The site on this cyanovirin-N domain-containing protein from Petromyces alliaceus posed a mixed chemical problem. Its strands exposed aromatic and aliphatic side chains, while lysines, acidic residues and polar loop backbone lay close by. A binder had to cover the greasy surface while accommodating the polar groups around it. The structures described here were computed, so every effect on binding should be read as a prediction.

Target sequence: MRPVNLARAAMVTWALQFGSAVAAERTNWKVEVFLDDLCEQSTGVWIDNHKSGCERLDSLPDIRSIKATGDDLNARCGWNVFACENTECQKGWELQKDICLRVGVGDLKDAIKSYIVVETPCV

Starting binder sequence: QNYAFTDPQLDFFEAVLDGAKLSKKQKKLVEKIKEAEDVTKEDIKSFMRLIKSVSKKKKNPNFYLKVSKAAFVEQFEDNGLDIEDFKEELQ

Here is the predicted structure of the unmutated complex.
Amino acid sequence: MRPVNLARAAMVTWALQFGSAVAAERTNWKVEVFLDDLCEQSTGVWIDNHKSGCERLDSLPDIRSIKATGDDLNARCGWNVFACENTECQKGWELQKDICLRVGVGDLKDAIKSYIVVETPCV
Amino acid sequence: QNYAFTDPQLDFFEAVLDGAKLSKKQKKLVEKIKEAEDVTKEDIKSFMRLIKSVSKKKKNPNFYLKVSKAAFVEQFEDNGLDIEDFKEELQ
Repeated sequence: MRPVNLARAAMVTWALQFGSAVAAERTNWKVEVFLDDLCEQSTGVWIDNHKSGCERLDSLPDIRSIKATGDDLNARCGWNVFACENTECQKGWELQKDICLRVGVGDLKDAIKSYIVVETPCV
Repeated sequence: QNYAFTDPQLDFFEAVLDGAKLSKKQKKLVEKIKEAEDVTKEDIKSFMRLIKSVSKKKKNPNFYLKVSKAAFVEQFEDNGLDIEDFKEELQ
């Protein structure tokens, strides 16, 4: 007889139900934007643990590269980050965790004009 | 109204549908979703399928597919809807 009922999934379910009210289960994301193509000359940094909505970058000099960091980037129940060529987040290119994304990739032919951070589903 | 979307969410869906050729039935569905009057679960599922279909035809479909999925999940969570009801459409 192998009674393994001491390990219960109820604690995990209970924690997820409580955590969802404050979105505490997703860690901080960080987005940094740069004047050069190599993510070296920083000109803007944002850190948060909420989805961002569309963040306009047109108040800065032309942004040539962007990088996102955070443990939950590109993960289930985490974050996706997109760099966009217009100020309305309508043409976007996905950032990979810790990888510099520069103009000249995909639809990012000129300056990066906005970014957006969205939640990834937990299901 | 359990199925009402926010104005930013609707603005994004309009951007997805921009330039798409929609049938008369599809246009009526879009207007029903925007008005949020008598919207049923099947209406939402049909709308999700329409958005996915149009997103796949965009130049950068990955962006539109992922952002629209996030918008749907956000609406469902904010309004206490069971996401498992829409599992197939979210795939």

The starting binder met the target mainly through helix 4, with F63, K66, V67 and A70 lying against target F82, V118 and the C89–G92 loop. The preceding binder loop reached target G92, W93 and D107. Each step was compared with the parent, meaning the best design up to that point.

Step 1 introduced E74D, which was predicted to have essentially no effect on binding. Binder E74, in helix 4, had rested against target K51. The shorter aspartate kept that contact and formed a salt bridge with the lysine, but it also sat near the negative charge of target E119. Attraction and repulsion may have cancelled, and the parent was kept.

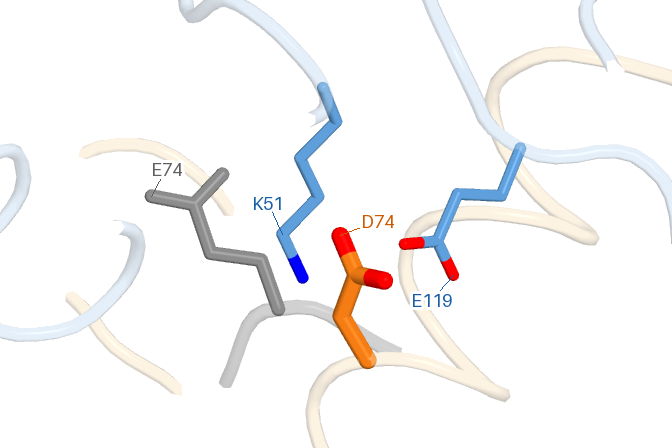
E74D is shown with the old side chain in gray, the new one in orange, and target K51 and E119 in blue. Only one of the repeated predictions is pictured each time, with dashes for its possible hydrogen bonds; some don't hold up in repeat predictions, and the text doesn't count them.

In step 2, the F63Q variant made a modeled interaction far weaker than that of the parent. The phenylalanine had nestled among target F82, C84 and the loop from C89 to G92. With glutamine, the binder could not be placed reliably. A flexible polar amide was probably a poor replacement for a broad nonpolar ring in this hollow.

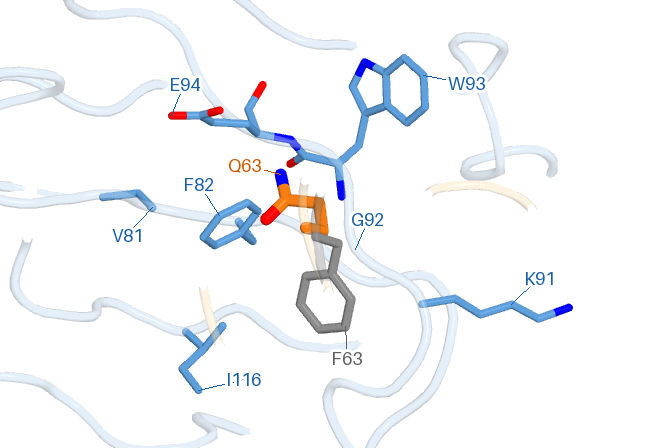
F63Q is overlaid on the parent pose, with target residues including F82, K91, G92 and W93.

Predicted binding strength for Y64R, in step 3, was much lower than for the parent. This helix 4 tyrosine had only grazed target Q90 and K91, and the arginine variant had no dependable binding mode. So light a contact did not explain the size of the loss, although a positive charge beside target K91 may have contributed.

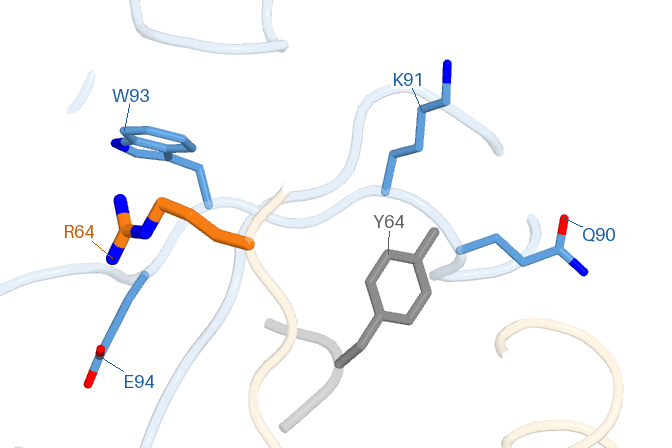
Y64R is superimposed on the parent pose near target Q90, K91, W93 and E94.

With K66D and E74P together in step 4, affinity was expected to fall sharply. Binder K66 had lain against target F82 while pairing with E94, and binder E74 had touched target K51. The variant's placement was uncertain. Aspartate would turn the attraction to E94 into repulsion, and proline could disrupt helix 4, so either substitution might have been responsible.

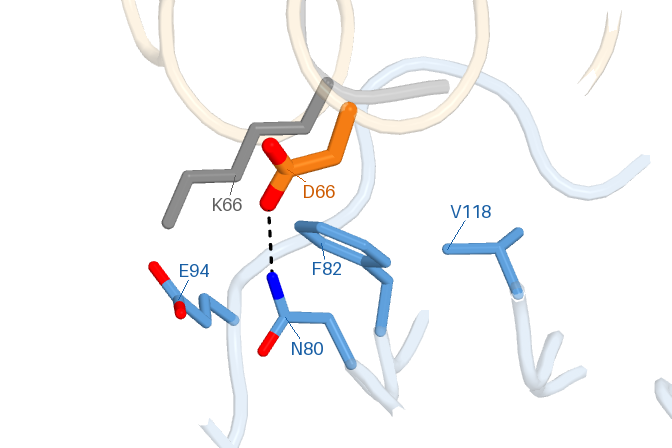
K66D is shown with target N80, F82, E94 and V118.

Step 5 tested F63M, which was computed to be strongly unfavorable. No trustworthy arrangement replaced the one in which the ring met target F82 and the neighboring loop. Because methionine is also hydrophobic, this result and F63Q together suggested that the hollow needed a flat, rigid group as well as a nonpolar one.

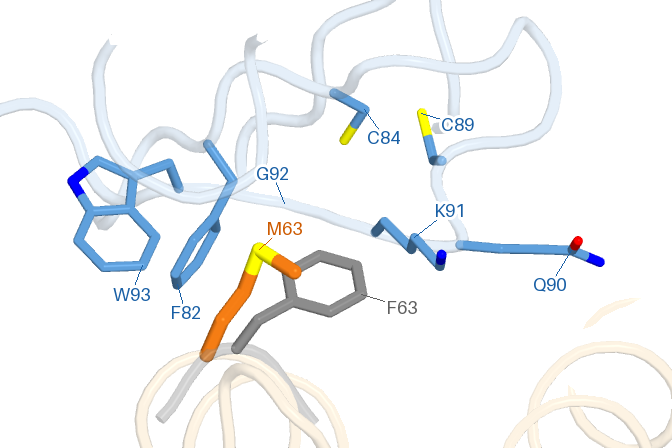
F63M is laid over the parent pose among target F82, C84 and C89–W93.

The variant carrying K59H and N62F, in step 6, lost much of the parent's predicted strength. Binder K59, in the loop, had formed a salt bridge with target D107, and binder N62, in helix 4, had hydrogen-bonded to target E94. Histidine is mostly uncharged and phenylalanine cannot donate that hydrogen bond. The complex was poorly defined, and the two effects could not be separated.

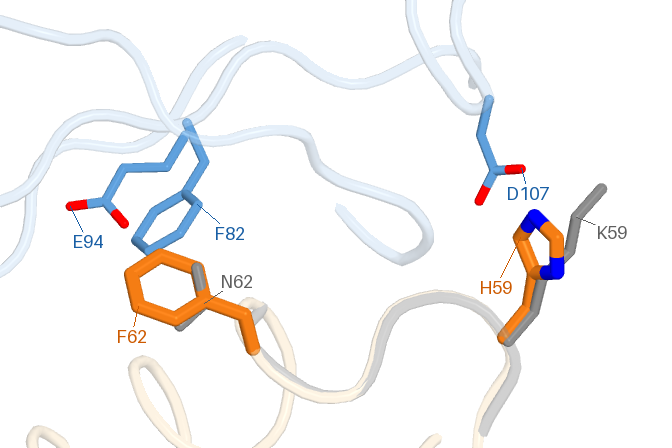
K59H and N62F are overlaid on the parent pose beside target F82, E94 and D107.

In step 7, modeled binding for F12A combined with F63V fell far below that of the parent. Binder F12, in helix 1, had merely brushed target C89, whereas F63 had filled the hollow beside target F82. The variant found no well-supported position. A small, branched valine failing to replace the ring would fit the earlier results at position 63, but F12A could also have contributed.

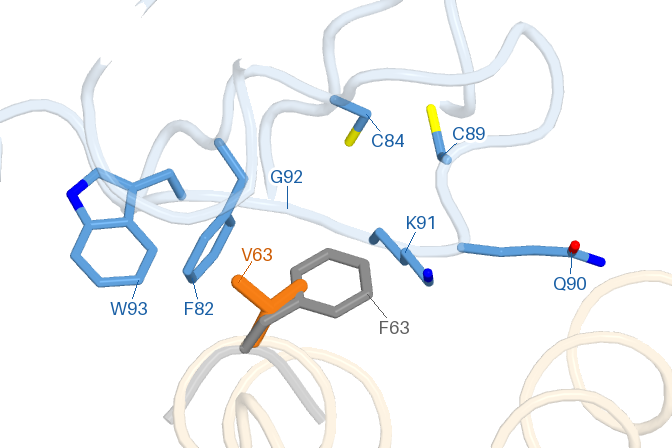
F63V is superimposed on the parent pose with target F82, C84 and C89–W93.

When F47L and Q75A were introduced in step 8, predicted affinity increased. Neither position 47 in helix 3 nor position 75 in helix 4 touched the target consistently, before or after substitution, so their contacts did not explain the gain. The pair may have adjusted how the binder's own helices fitted together, though neither could be credited alone. Both were carried forward in the new parent.

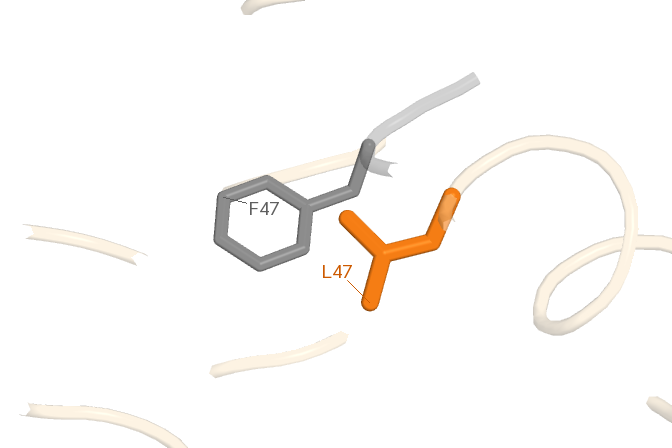
F47L is shown with no target residue close enough to be drawn.

Y64T, in step 9, was predicted to be highly unfavorable. In the current parent, binder Y64 formed a hydrogen bond with target Q90. The threonine variant could not be positioned with any certainty. Threonine retains a hydroxyl but holds it close to the backbone, so it probably lacked both the reach and the ring surface of tyrosine.

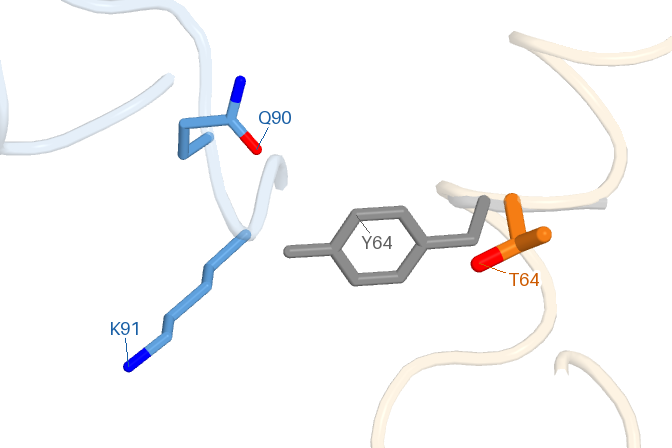
Y64T is laid over the parent pose next to target Q90 and K91.

The interaction computed for N62W in step 10 was much weaker than the parent's. The asparagine had hydrogen-bonded to target E94, and with tryptophan no reliable complex emerged. This time position 62 had changed alone. The bulky indole may have crowded a space suited to a compact amide while failing to reproduce its hydrogen bond.

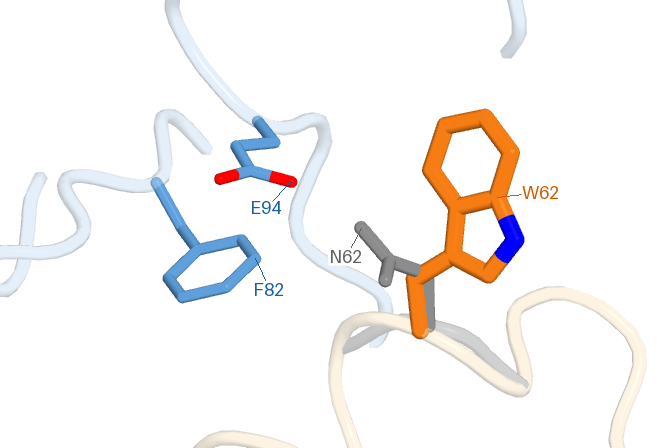
N62W is overlaid on the parent pose near target F82 and E94.

For N60E, in step 11, predicted binding strength was about level with the parent. This loop asparagine had lain against target K91 and hydrogen-bonded to the backbone of K91 and G92. Glutamate gave up those bonds, leaned on target W93 and approached the like charge of target D107. The W93 contact may have offset the losses, but the substitution was not adopted.

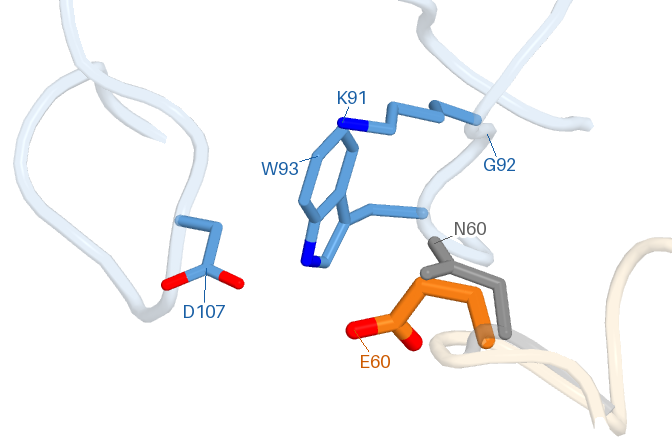
N60E is shown with target K91, G92, W93 and D107.

Step 12 paired A70G with E77L, and affinity was expected to decrease steeply. In helix 4, A70 had rested on target V118 and E77 had sat near the like-charged target E119. The variant's binding mode was unresolved. Glycine would remove the methyl contact and could loosen the helix, but its share of the loss was unknown.

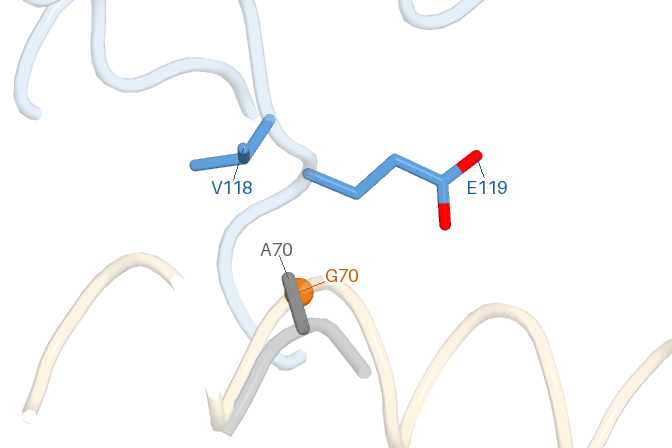
A70G is shown beside target V118 and E119.

E77L on its own, in step 13, was also strongly unfavorable in the prediction. Leucine removed the apparent repulsion from target E119 but made no lasting contact with the target. These contacts did not account for the decline. The glutamate may have helped to stabilize or orient the helix. Since E77L was sufficient for a large loss, step 12 could not be blamed on A70G.

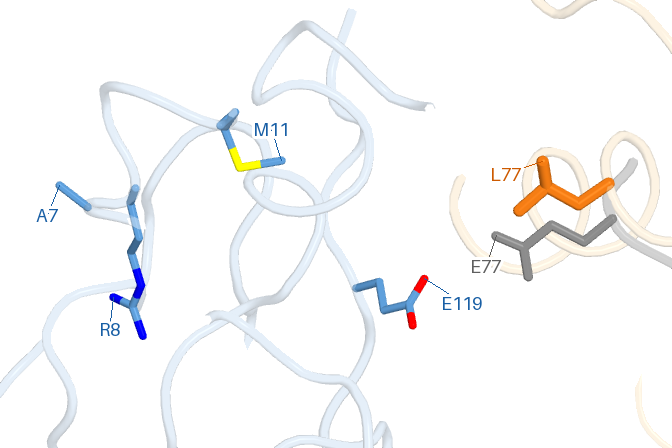
E77L is shown with target A7, R8, M11 and E119.

In step 14, the K59P variant gained greatly in predicted strength over the parent. The lysine's salt bridge to target D107 disappeared, and proline only skimmed target K91. Elsewhere, binder K66 gained close contact with target E94, while binder E74 no longer lay snugly against target K51. Proline restricts backbone motion and may have held the loop before helix 4 in a shape suited to the site, outweighing the lost ion pair. This variant became the parent.

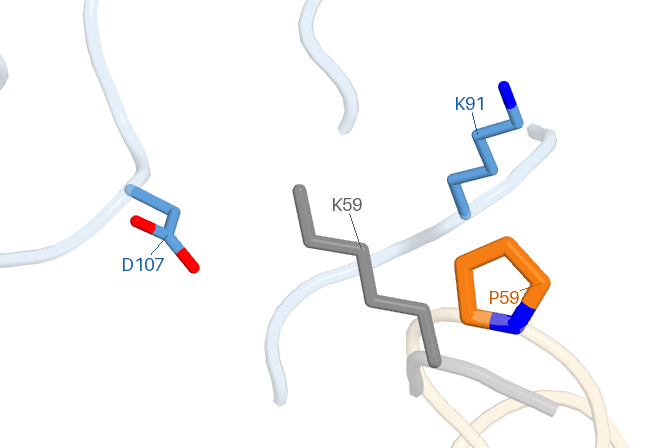
K59P is shown with target K91 and D107.

Modeled binding strength for Y64F, in step 15, was far lower than for the parent. The tyrosine had lain against target K91 and hydrogen-bonded to both Q90 and the K91 backbone, whereas phenylalanine made only glancing contact with them. Binder N60 also lost its hold on target K91. New contacts from binder K69 to target P121 and from binder E74 to target K51 did not compensate. Together with Y64R and Y64T, this suggested that the position needed a hydroxyl held at the tip of a ring.

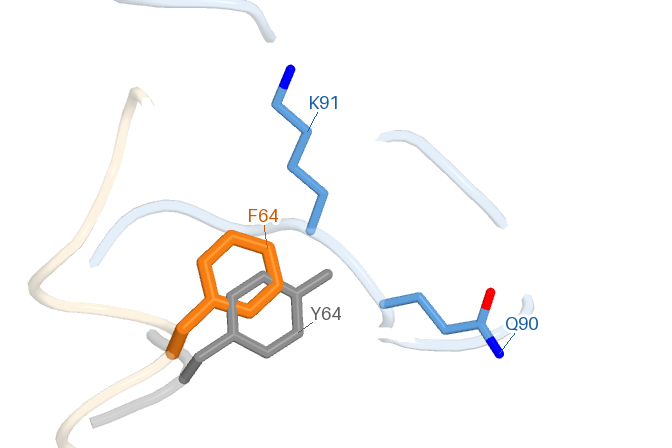
Y64F is shown next to target Q90 and K91.

With N62S and K66A in step 16, expected affinity dropped markedly. Serine lost the hydrogen bond to target E94 and only brushed target F82. Alanine still touched F82 but gave up the lysine's contact and salt bridge with E94. Binder Y64 also lost its bond to target Q90 and binder V67 left F82, while binder K87 and L90 reached target V123. Releasing E94 may have let the helix shift, although neither substitution was isolated.

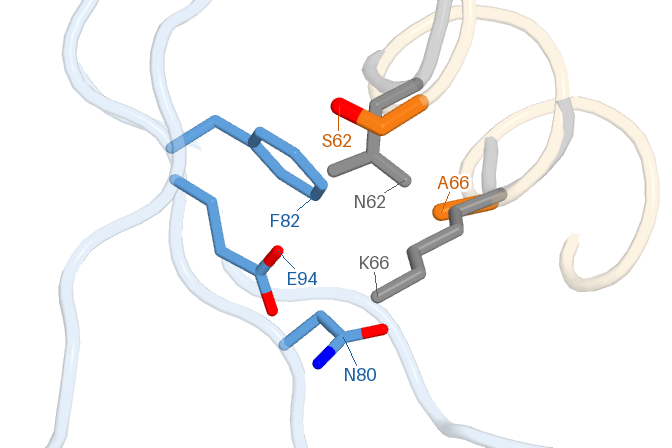
K66A and N62S are shown with target N80, F82 and E94.

Step 17 introduced A70E, which was predicted to be very unfavorable. The alanine methyl had fitted against target V118, and the glutamate variant had no credible placement. A longer, charged side chain was probably hard to accommodate against that nonpolar strand residue, particularly with target E119 nearby.

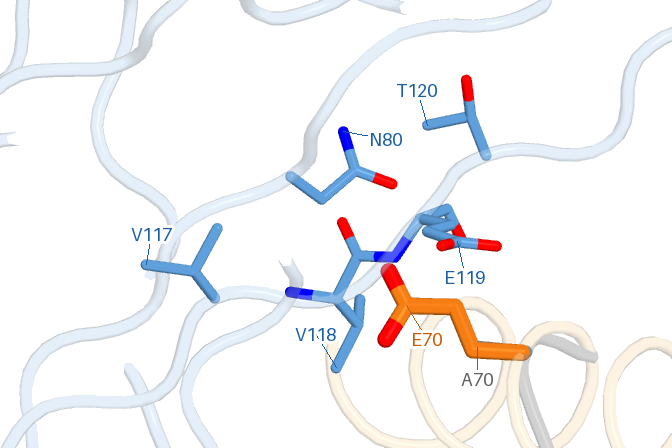
A70E is superimposed on the parent pose with target N80 and V117–T120.

The best design overall was the step 14 variant, which carried F47L, K59P and Q75A. Its predicted binding was far stronger than that of the starting binder, and its interface was modeled with confidence.

Final binder sequence: QNYAFTDPQLDFFEAVLDGAKLSKKQKKLVEKIKEAEDVTKEDIKSLMRLIKSVSKKKPNPNFYLKVSKAAFVEAFEDNGLDIEDFKEELQ

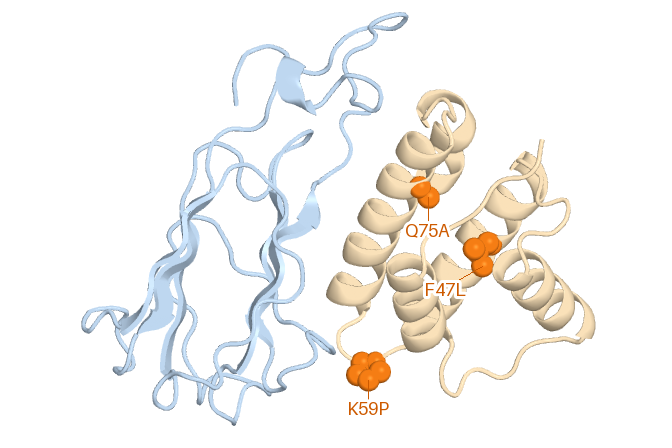
The final complex is shown with the target in pale blue, the binder in pale orange, and side chains that differ from the start as orange spheres.

The predictions favored a binder whose helix 4 presented a phenylalanine at position 63 to target F82 and the Q90–G92 loop, and a tyrosine at 64 to hydrogen-bond with target Q90 and the K91 backbone. They also favored a compact amide at 62 and a lysine at 66 to engage target E94, although K66 was never changed alone. Small nonpolar residues, V67 and A70, covered target F82 and V118, and binder V73 and I83 extended the contact to target P121 and V123. Proline was preferred to lysine at 59, and the L47/A75 pair was favored despite having no stable target contact. Position 60 accepted asparagine or glutamate, and position 74 accepted either acid opposite target K51. The substitutions to avoid, by these predictions, were non-aromatic residues at 63, loss of the tyrosine ring or hydroxyl at 64, bulk at 62, a long acidic side chain at 70, and leucine in place of the glutamate at 77.